The target is TRNase Z TRZ1-like, from Pentapetalae.

Target sequence: MSSRARLVLGYVVYSVKQKLKQEYAGLSGREIRDLRLSGVEGRQIFVVAVTNTITVPEIAFTGDTMSDFIADSDNVDVLRAKILILESTFINDTVTVEDAKEYGHTHLSEIVGYADKFQNKAILLIHFSARHKREEIEAAVSALEPPLSGRVFALTQGF

Starting minibinder sequence: MKRDRDERLLVAALLFLESRDFEPPEPGTRHEYRIKVFQSPSSHDPDPEESRSILRAVIQSLEEYAERNGSSATITIEVTPRLSSS

Predicted structure:
């Protein structure tokens, strides 16, 4: 009895930050300090919390995956992280989208087809198939149209 | 050799992120990161060791990035056994 399903693991890295509560946004640093200290005067130990804890999606990477994660609404943080590191194993007609899915990988044309889903400030493409030449990869990325143009970068070191 | 190449790619990506306005941690502070894991099905038998190797490289890179900036990193890995949707 062999294992049944295989899963590809991806990761989203969040920074955890403190952001001043909106109701205190107009106060000076001195006024904020005085407010924080007001909860410790007398015998009361209530602390005035002037900030909220927020999580900011900074980096996402998908691992070796088919493009299906893009359409999954549970992955919105992947698509809005500041920077997305995404595999694009296949970039042109030498491998079809159907074959790329069978290989468990993403084809560049699938990324293009979902272009308006990507809210990332930068997308770094990795894991290109060795069958592609560096100049082919660079040309394909340079030919991208809006809304992807200018925000997609290919890591071709080692080609 | 393959694992070494993957680590180099990830370090290069983190340095690229740094140049793209990834805010460095403040010196003398502890910077907190959370890593959420997500899953997608594969029609092919993927290499789960590659994914784990990438996670180790990410953690190491964040720690090294914090150290370069005179700070430290606290990294929490959040594994959700089930998505909130049914």
């Amino acid at each position: 009895m062999s294992s049944r399903a295989r899963l590809v693991l991806g990761y989203v890295v969040y920074s955890v930050k403190q952001k001043l509560k909106q109701e205190y946004a107009g106060l000076s640093g001195r006024e904020i300090r005085d407010l924080r200290l007001s909860g410790v005067e007398g015998r009361q130990i209530f602390v005035v919390a002037v900030t909220n804890t927020i999580t900011v999606p900074e980096i996402a990477f998908t691992g070796d995956t088919m493009s299906d994660f893009i359409a999954d609404s549970d992955n919105v943080d992947v698509l809005r992280a500041k920077i997305l590191i995404l595999e694009s194993t296949f970039i042109n007609d030498t491998v079809t989208v159907e074959d790329a899915k069978e290989y468990g990988h993403t084809h560049l044309s699938e990324i293009v087809g979902y272009a308006d889903k990507f809210q990332n400030k930068a997308i770094l493409l990795i894991h290109f198939s060795a069958r592609h030449k560096r100049e082919e990869i660079e040309a394909a990325v340079s030919a991208l149209e809006p809304p992807l143009s200018g925000r997609v970068f290919a890591l071709t070191q080692g080609f | 050799m393959k694992r070494d190449r993957d680590e180099r790619l990830l370090v290069a990506a983190l340095l690229f992120l740094e140049s793209r306005d990834f805010e460095p941690p403040e010196p003398g502070t502890r910077h907190e990161y959370r890593i959420k894991v997500f899953q997608s099905p594969s029609s092919h038998d993927p290499d789960p060791e590659e994914s784990r190797s990438i996670l180790r490289a990410v953690i190491q890179s964040l720690e090294e990035y914090a150290e370069r900036n005179g700070s430290s990193a606290t990294i929490t890995i959040e594994v959700t056994p089930r998505l909130s949707s049914s």

All structures and binding outcomes here were computed, and none has been checked by experiment.

## Variant 1: A13Q and I54Y

In the binder's first helix, Ala13 grazed target Ile85 and Leu124; in its second, Ile54 rested on target Phe61. Compared with the starting baseline, A13Q with I54Y produced equivalent predicted binding. Tyr54 still met Phe61, Gln13 found no lasting partner, and the first helix lost some packing. Neither change was kept.

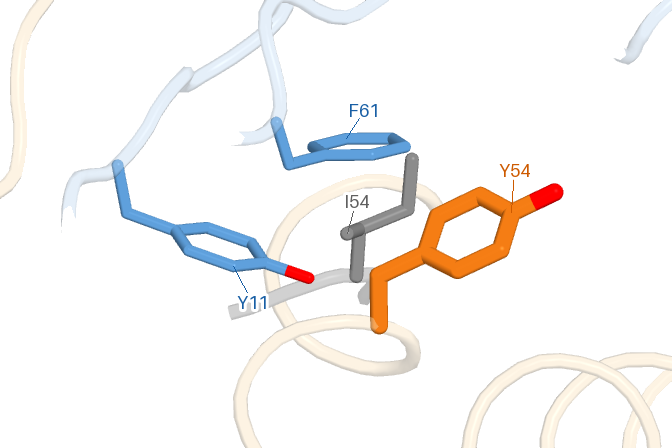
I54Y beside target Tyr11 and Phe61, with the old side chain gray, the new one orange and target residues blue. Dashes in these pictures mark polar contacts in a single prediction; the text goes by what most predictions agree on, which may be fewer bonds.

## Variant 2: A13E and K36I

Binder Ala13 lay at the edge of target Ile85 and Leu124, while Lys36, on the binder's strand, paired backbones with target Val12 and leaned on Tyr14. Predicted binding strength for the A13E and K36I variant was higher than for the baseline.

Ile36 kept both contacts and Glu13 had no steady partner. The binder shifted, bringing its Glu50 against target His127. Isoleucine favors strands and may suit the aromatic neighbor, but neither change could be credited alone. Both entered the baseline.

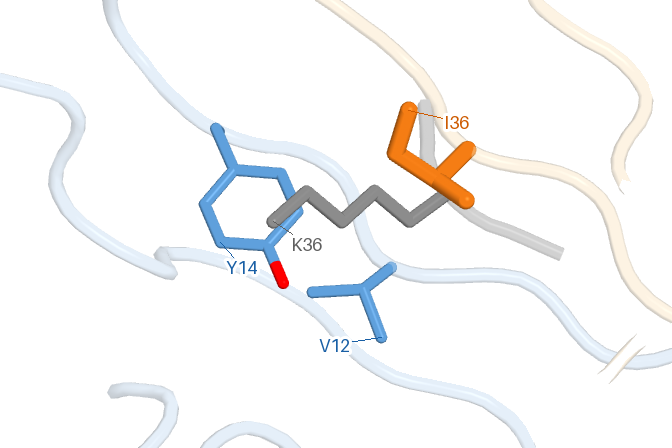
K36I with target Val12 and Tyr14.

## Variant 3: R34L

Arg34, on the binder's strand, made a backbone hydrogen bond with target Tyr14. Grafting R34L onto the baseline left its modeled grip about unchanged. Leucine preserved the bond despite a shift in pose, suggesting that the backbone mattered more here than the charge. Arg34 stayed.

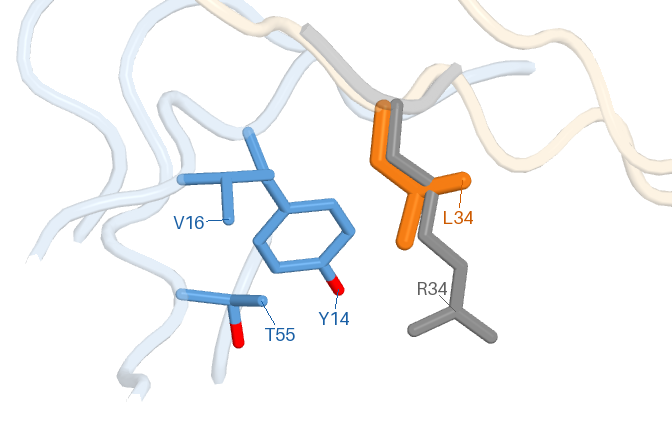
R34L with target Tyr14, Val16 and Thr55.

## Variant 4: L83R

Leu83, in the binder's tail, only brushed target Asp74. L83R produced tighter predicted binding than the baseline and was carried forward. Arg83 made only glancing contact with target Asp74 and Asn75, though its positive charge may have complemented the aspartate. The pose also moved, setting binder Leu9, Leu10 and Glu13 against target Gln157, Leu155 and Leu124, respectively.

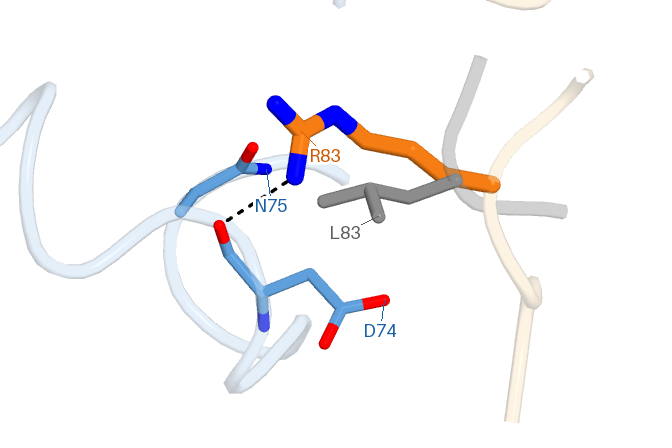
L83R with target Asp74 and Asn75.

## Variant 5: E13Q and L14F

In the binder's first helix, Glu13 lay against target Leu124 and Leu155, and Leu14 against target Ile85. Computed binding strength for the E13Q and L14F variant was lower than for the baseline, and both were dropped.

Gln13 held no steady contact, Phe14 met target Ile83 instead, and binder Leu17 lost target Ala122 and Phe153. The larger ring may have displaced the helix, but its effect could not be separated from the loss of charge.

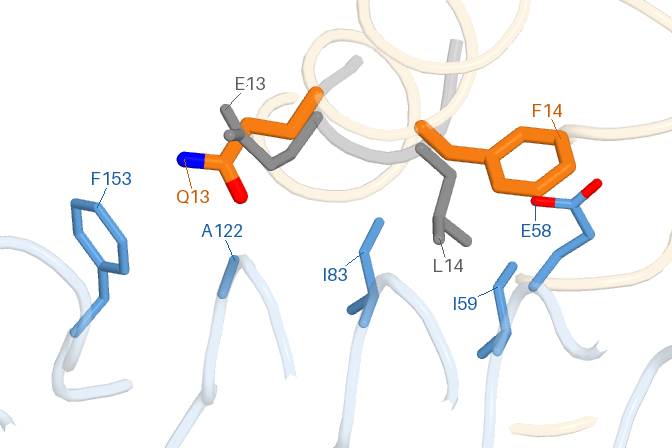
L14F and E13Q, with the old binder laid onto the new pose, near target Ile59, Ile83, Ala122 and Phe153.

## Variant 6: V58A

Val58, in the binder's second helix, nestled against target Ile59. Introducing V58A greatly loosened the baseline's predicted grip. Ala58 touched target Tyr11 in a shifted pose, and binder Leu9 and Glu13 lost packing. Alanine was probably too small to fill the hydrophobic space that positioned the helices. Val58 was retained.

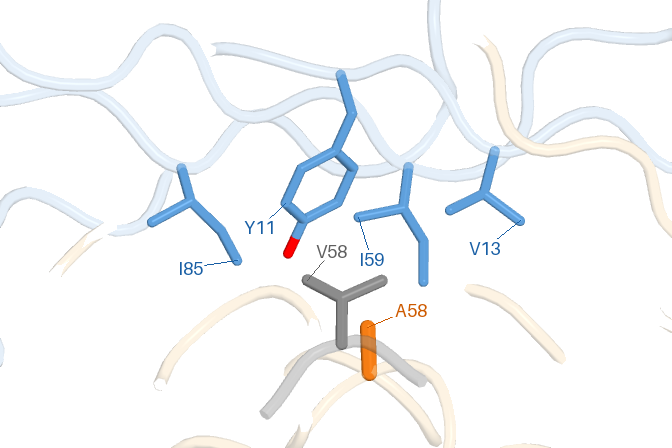
V58A with target Tyr11, Val13, Ile59 and Ile85.

## Variant 7: R83I

Binder Arg83 skimmed target Asp74 and Asn75. R83I produced looser modeled binding than the baseline and was discarded. The isoleucine reached target Val12, but the contacts of binder Glu13 with target Leu124 and Leu155 disappeared. With both leucine and isoleucine trailing arginine, this tail position appeared to prefer a positive or polar side chain.

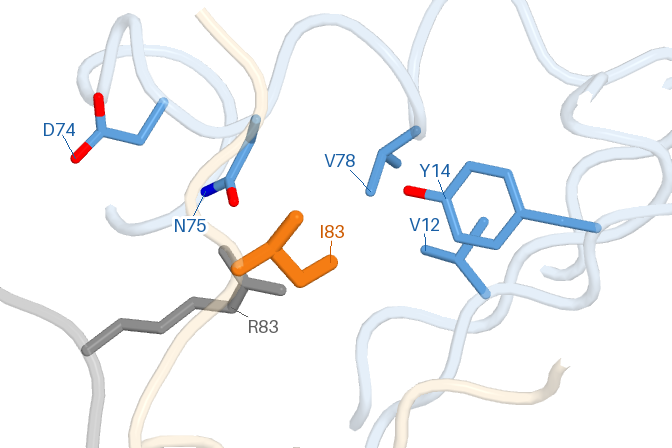
R83I, with the old binder laid onto the new pose, near target Val12, Asp74 and Asn75.

## Variant 8: I36P

Binder Ile36 paired with the backbone of target Val12 and sat against Tyr14. Predicted binding strength for the I36P variant was far lower than for the baseline. Pro36 still touched Tyr14, but the hydrogen bond to Val12 was gone. Proline has no amide hydrogen to donate, which likely broke the pairing in mid-strand. Ile36 remained.

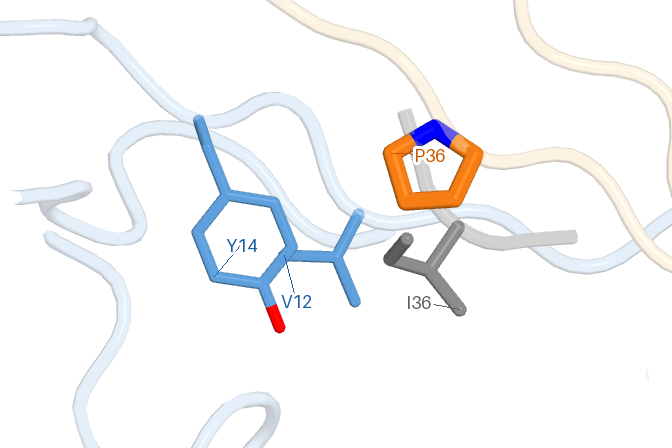
I36P with target Val12 and Tyr14.

## Variant 9: D21V

Asp21, at the end of the binder's first helix, scarcely reached target Lys82. Grafting D21V onto the baseline improved its computed grip, and the change was adopted.

Val21 settled against target Ile83 and Lys121. Despite the nearby lysines, this spot seemed to reward nonpolar packing, which a lysine's hydrocarbon stem can offer. Elsewhere, binder Glu23 gained a salt bridge to target Lys17, and binder His44 engaged target Glu102.

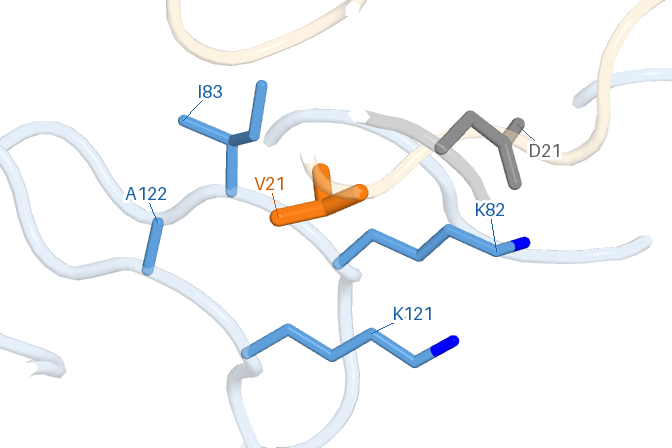
D21V with target Lys82, Ile83, Lys121 and Ala122.

## Variant 10: R34L and S51M

Binder Arg34 bonded to the backbone of target Tyr14, while Ser51, in the second helix, lightly touched target Leu9, Tyr11 and Phe61. Together, R34L and S51M gave predicted binding equivalent to the baseline's. Leu34 kept the backbone bond and Met51 pressed against target Leu9 and Phe61, yet the added hydrophobic contact brought no evident benefit. Neither was adopted.

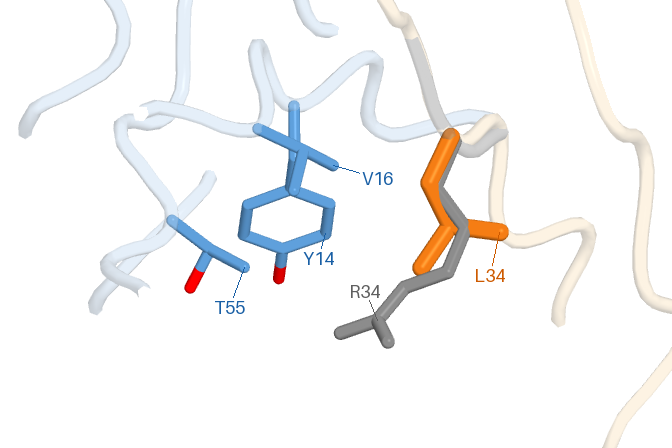
R34L with target Tyr14, Val16 and Thr55.

## Variant 11: S51M

Binder Ser51, at the fringe of target Leu9, Tyr11 and Phe61, was next changed alone. Modeled binding strength for the S51M variant was about level with the baseline. Methionine again reached Leu9 and Phe61, while binder His44 lost target Glu102 and Tyr103, possibly offsetting the gain. Ser51 stayed.

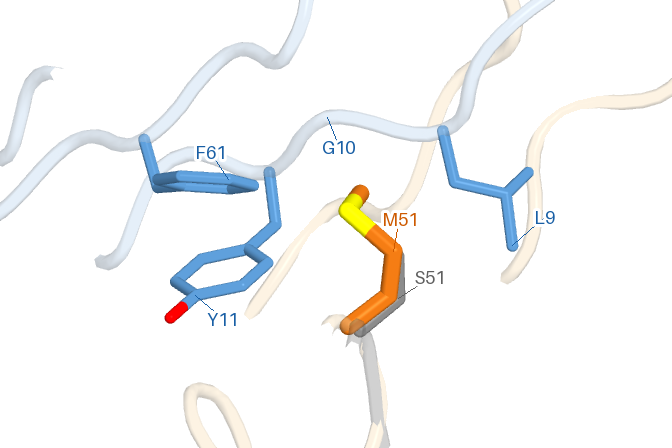
S51M with target Leu9, Gly10, Tyr11 and Phe61.

## Variant 12: E13I

Binder Glu13 rested on target Leu124 and Leu155. Placing E13I in the baseline sharply loosened its predicted grip, and it was rejected.

Ile13 touched the same leucines, so local contacts did not explain the drop. Farther away, the salt bridge from binder Glu23 to target Lys17 and the backbone bond from binder Ser42 to target Arg6 were lost. A beta-branched side chain may have sat poorly in this helix.

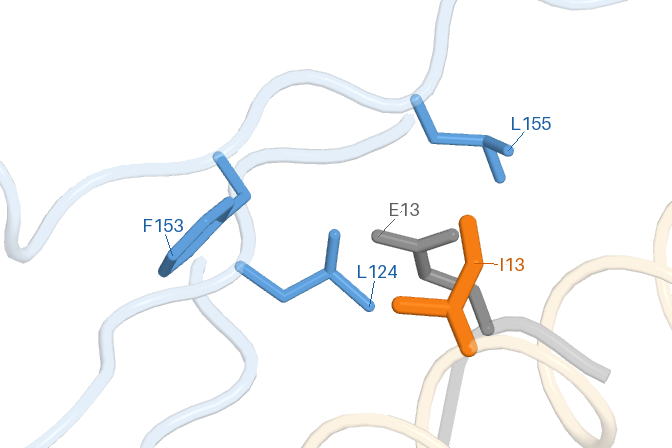
E13I with target Leu124, Phe153 and Leu155.

## Variant 13: E32P

Glu32, at the start of the binder's paired strand, touched target Val16 and bonded to its backbone. E32P yielded computed binding comparable to the baseline's and was not kept. Pro32 preserved both interactions. Unlike position 36, this site probably needed only its carbonyl for pairing, which proline still supplies.

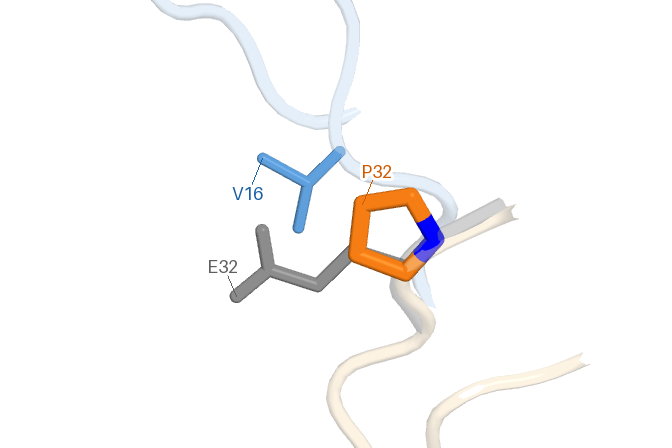
E32P with target Val16.

## Variant 14: F38Y

Phe38, on the binder's strand, paired with target Gly10 and covered Gly10 and Tyr11. Expected binding strength for the F38Y variant was roughly level with the baseline. Tyr38 made the same contacts, suggesting that the ring did the packing and the hydroxyl added little. Phe38 was retained.

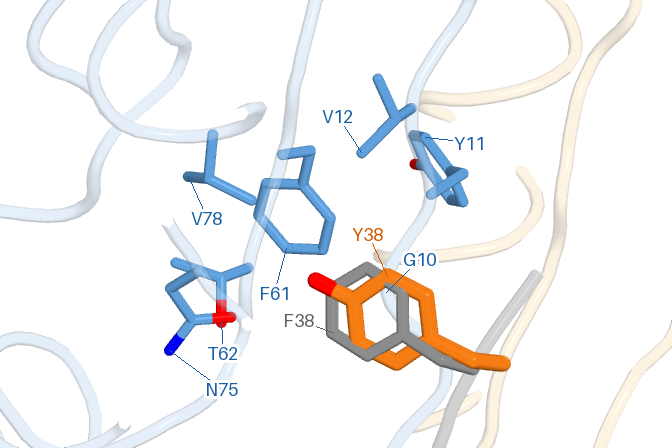
F38Y with target Gly10, Tyr11, Val12, Thr62 and Val78.

## Variant 15: I35V

Ile35, on the binder's strand, lay against target Tyr11 and Val13. Grafting I35V onto the baseline left its predicted grip essentially unchanged. Valine reached both partners, so a smaller branched side chain appeared sufficient. The baseline kept Ile35.

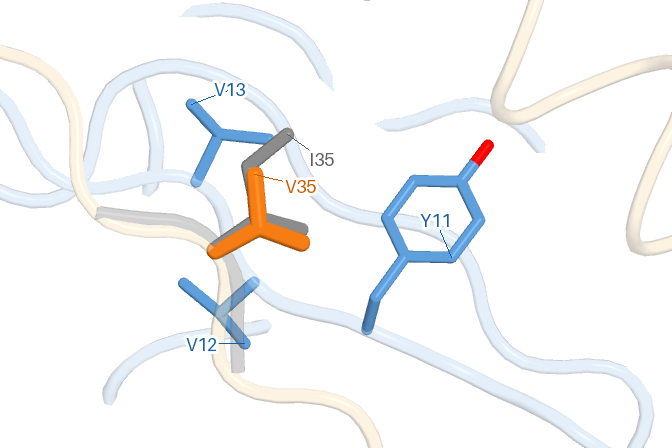
I35V with target Tyr11, Val12 and Val13.

## The resulting design and the target's preferences

The best design carried A13E, D21V, K36I and L83R. It was predicted to bind far better than the starting design, with a confidently modeled interface.

Final sequence: MKRDRDERLLVAELLFLESRVFEPPEPGTRHEYRIIVFQSPSSHDPDPEESRSILRAVIQSLEEYAERNGSSATITIEVTPRRSSS

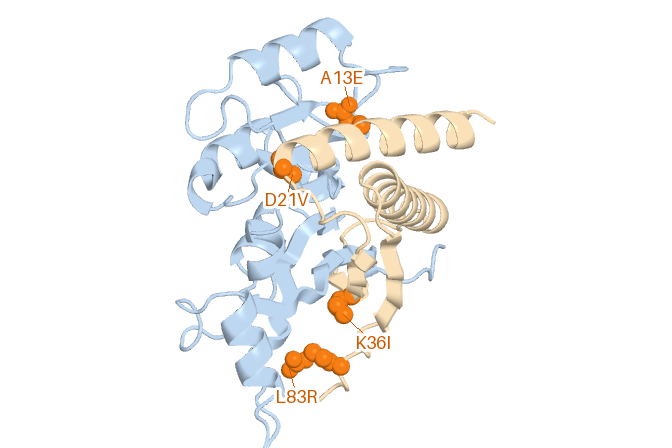
The whole final complex, with the target pale blue, the binder pale orange and side chains that differ from the start as orange spheres.

The predictions favored a binder strand with unbroken backbone pairing, joining positions 32, 34, 36, 38 and 40 to target Val16, Tyr14, Val12, Gly10 and Val8. Its side chains had some latitude: proline at 32, leucine at 34, valine at 35 and tyrosine at 38 were all tolerated.

Beside the strand, the models favored hydrophobic packing from the helices. Binder Val58 on target Ile59 and binder Val21 on target Ile83 and Lys121 had the clearest support. Binder Leu14, Phe16 and Leu17 covered the target patch around Ile85, Leu124 and Phe153, though none was tested alone. Charged residues were preferred over the aliphatic replacements tried singly at binder positions 13 and 83, with glutamate at the former and arginine at the latter.

The changes to avoid, by these predictions, were proline at 36, alanine at 58, isoleucine at 13 or 83, and E13Q combined with L14F. Extra hydrophobic contact alone, as with Met51, did not ensure stronger predicted binding.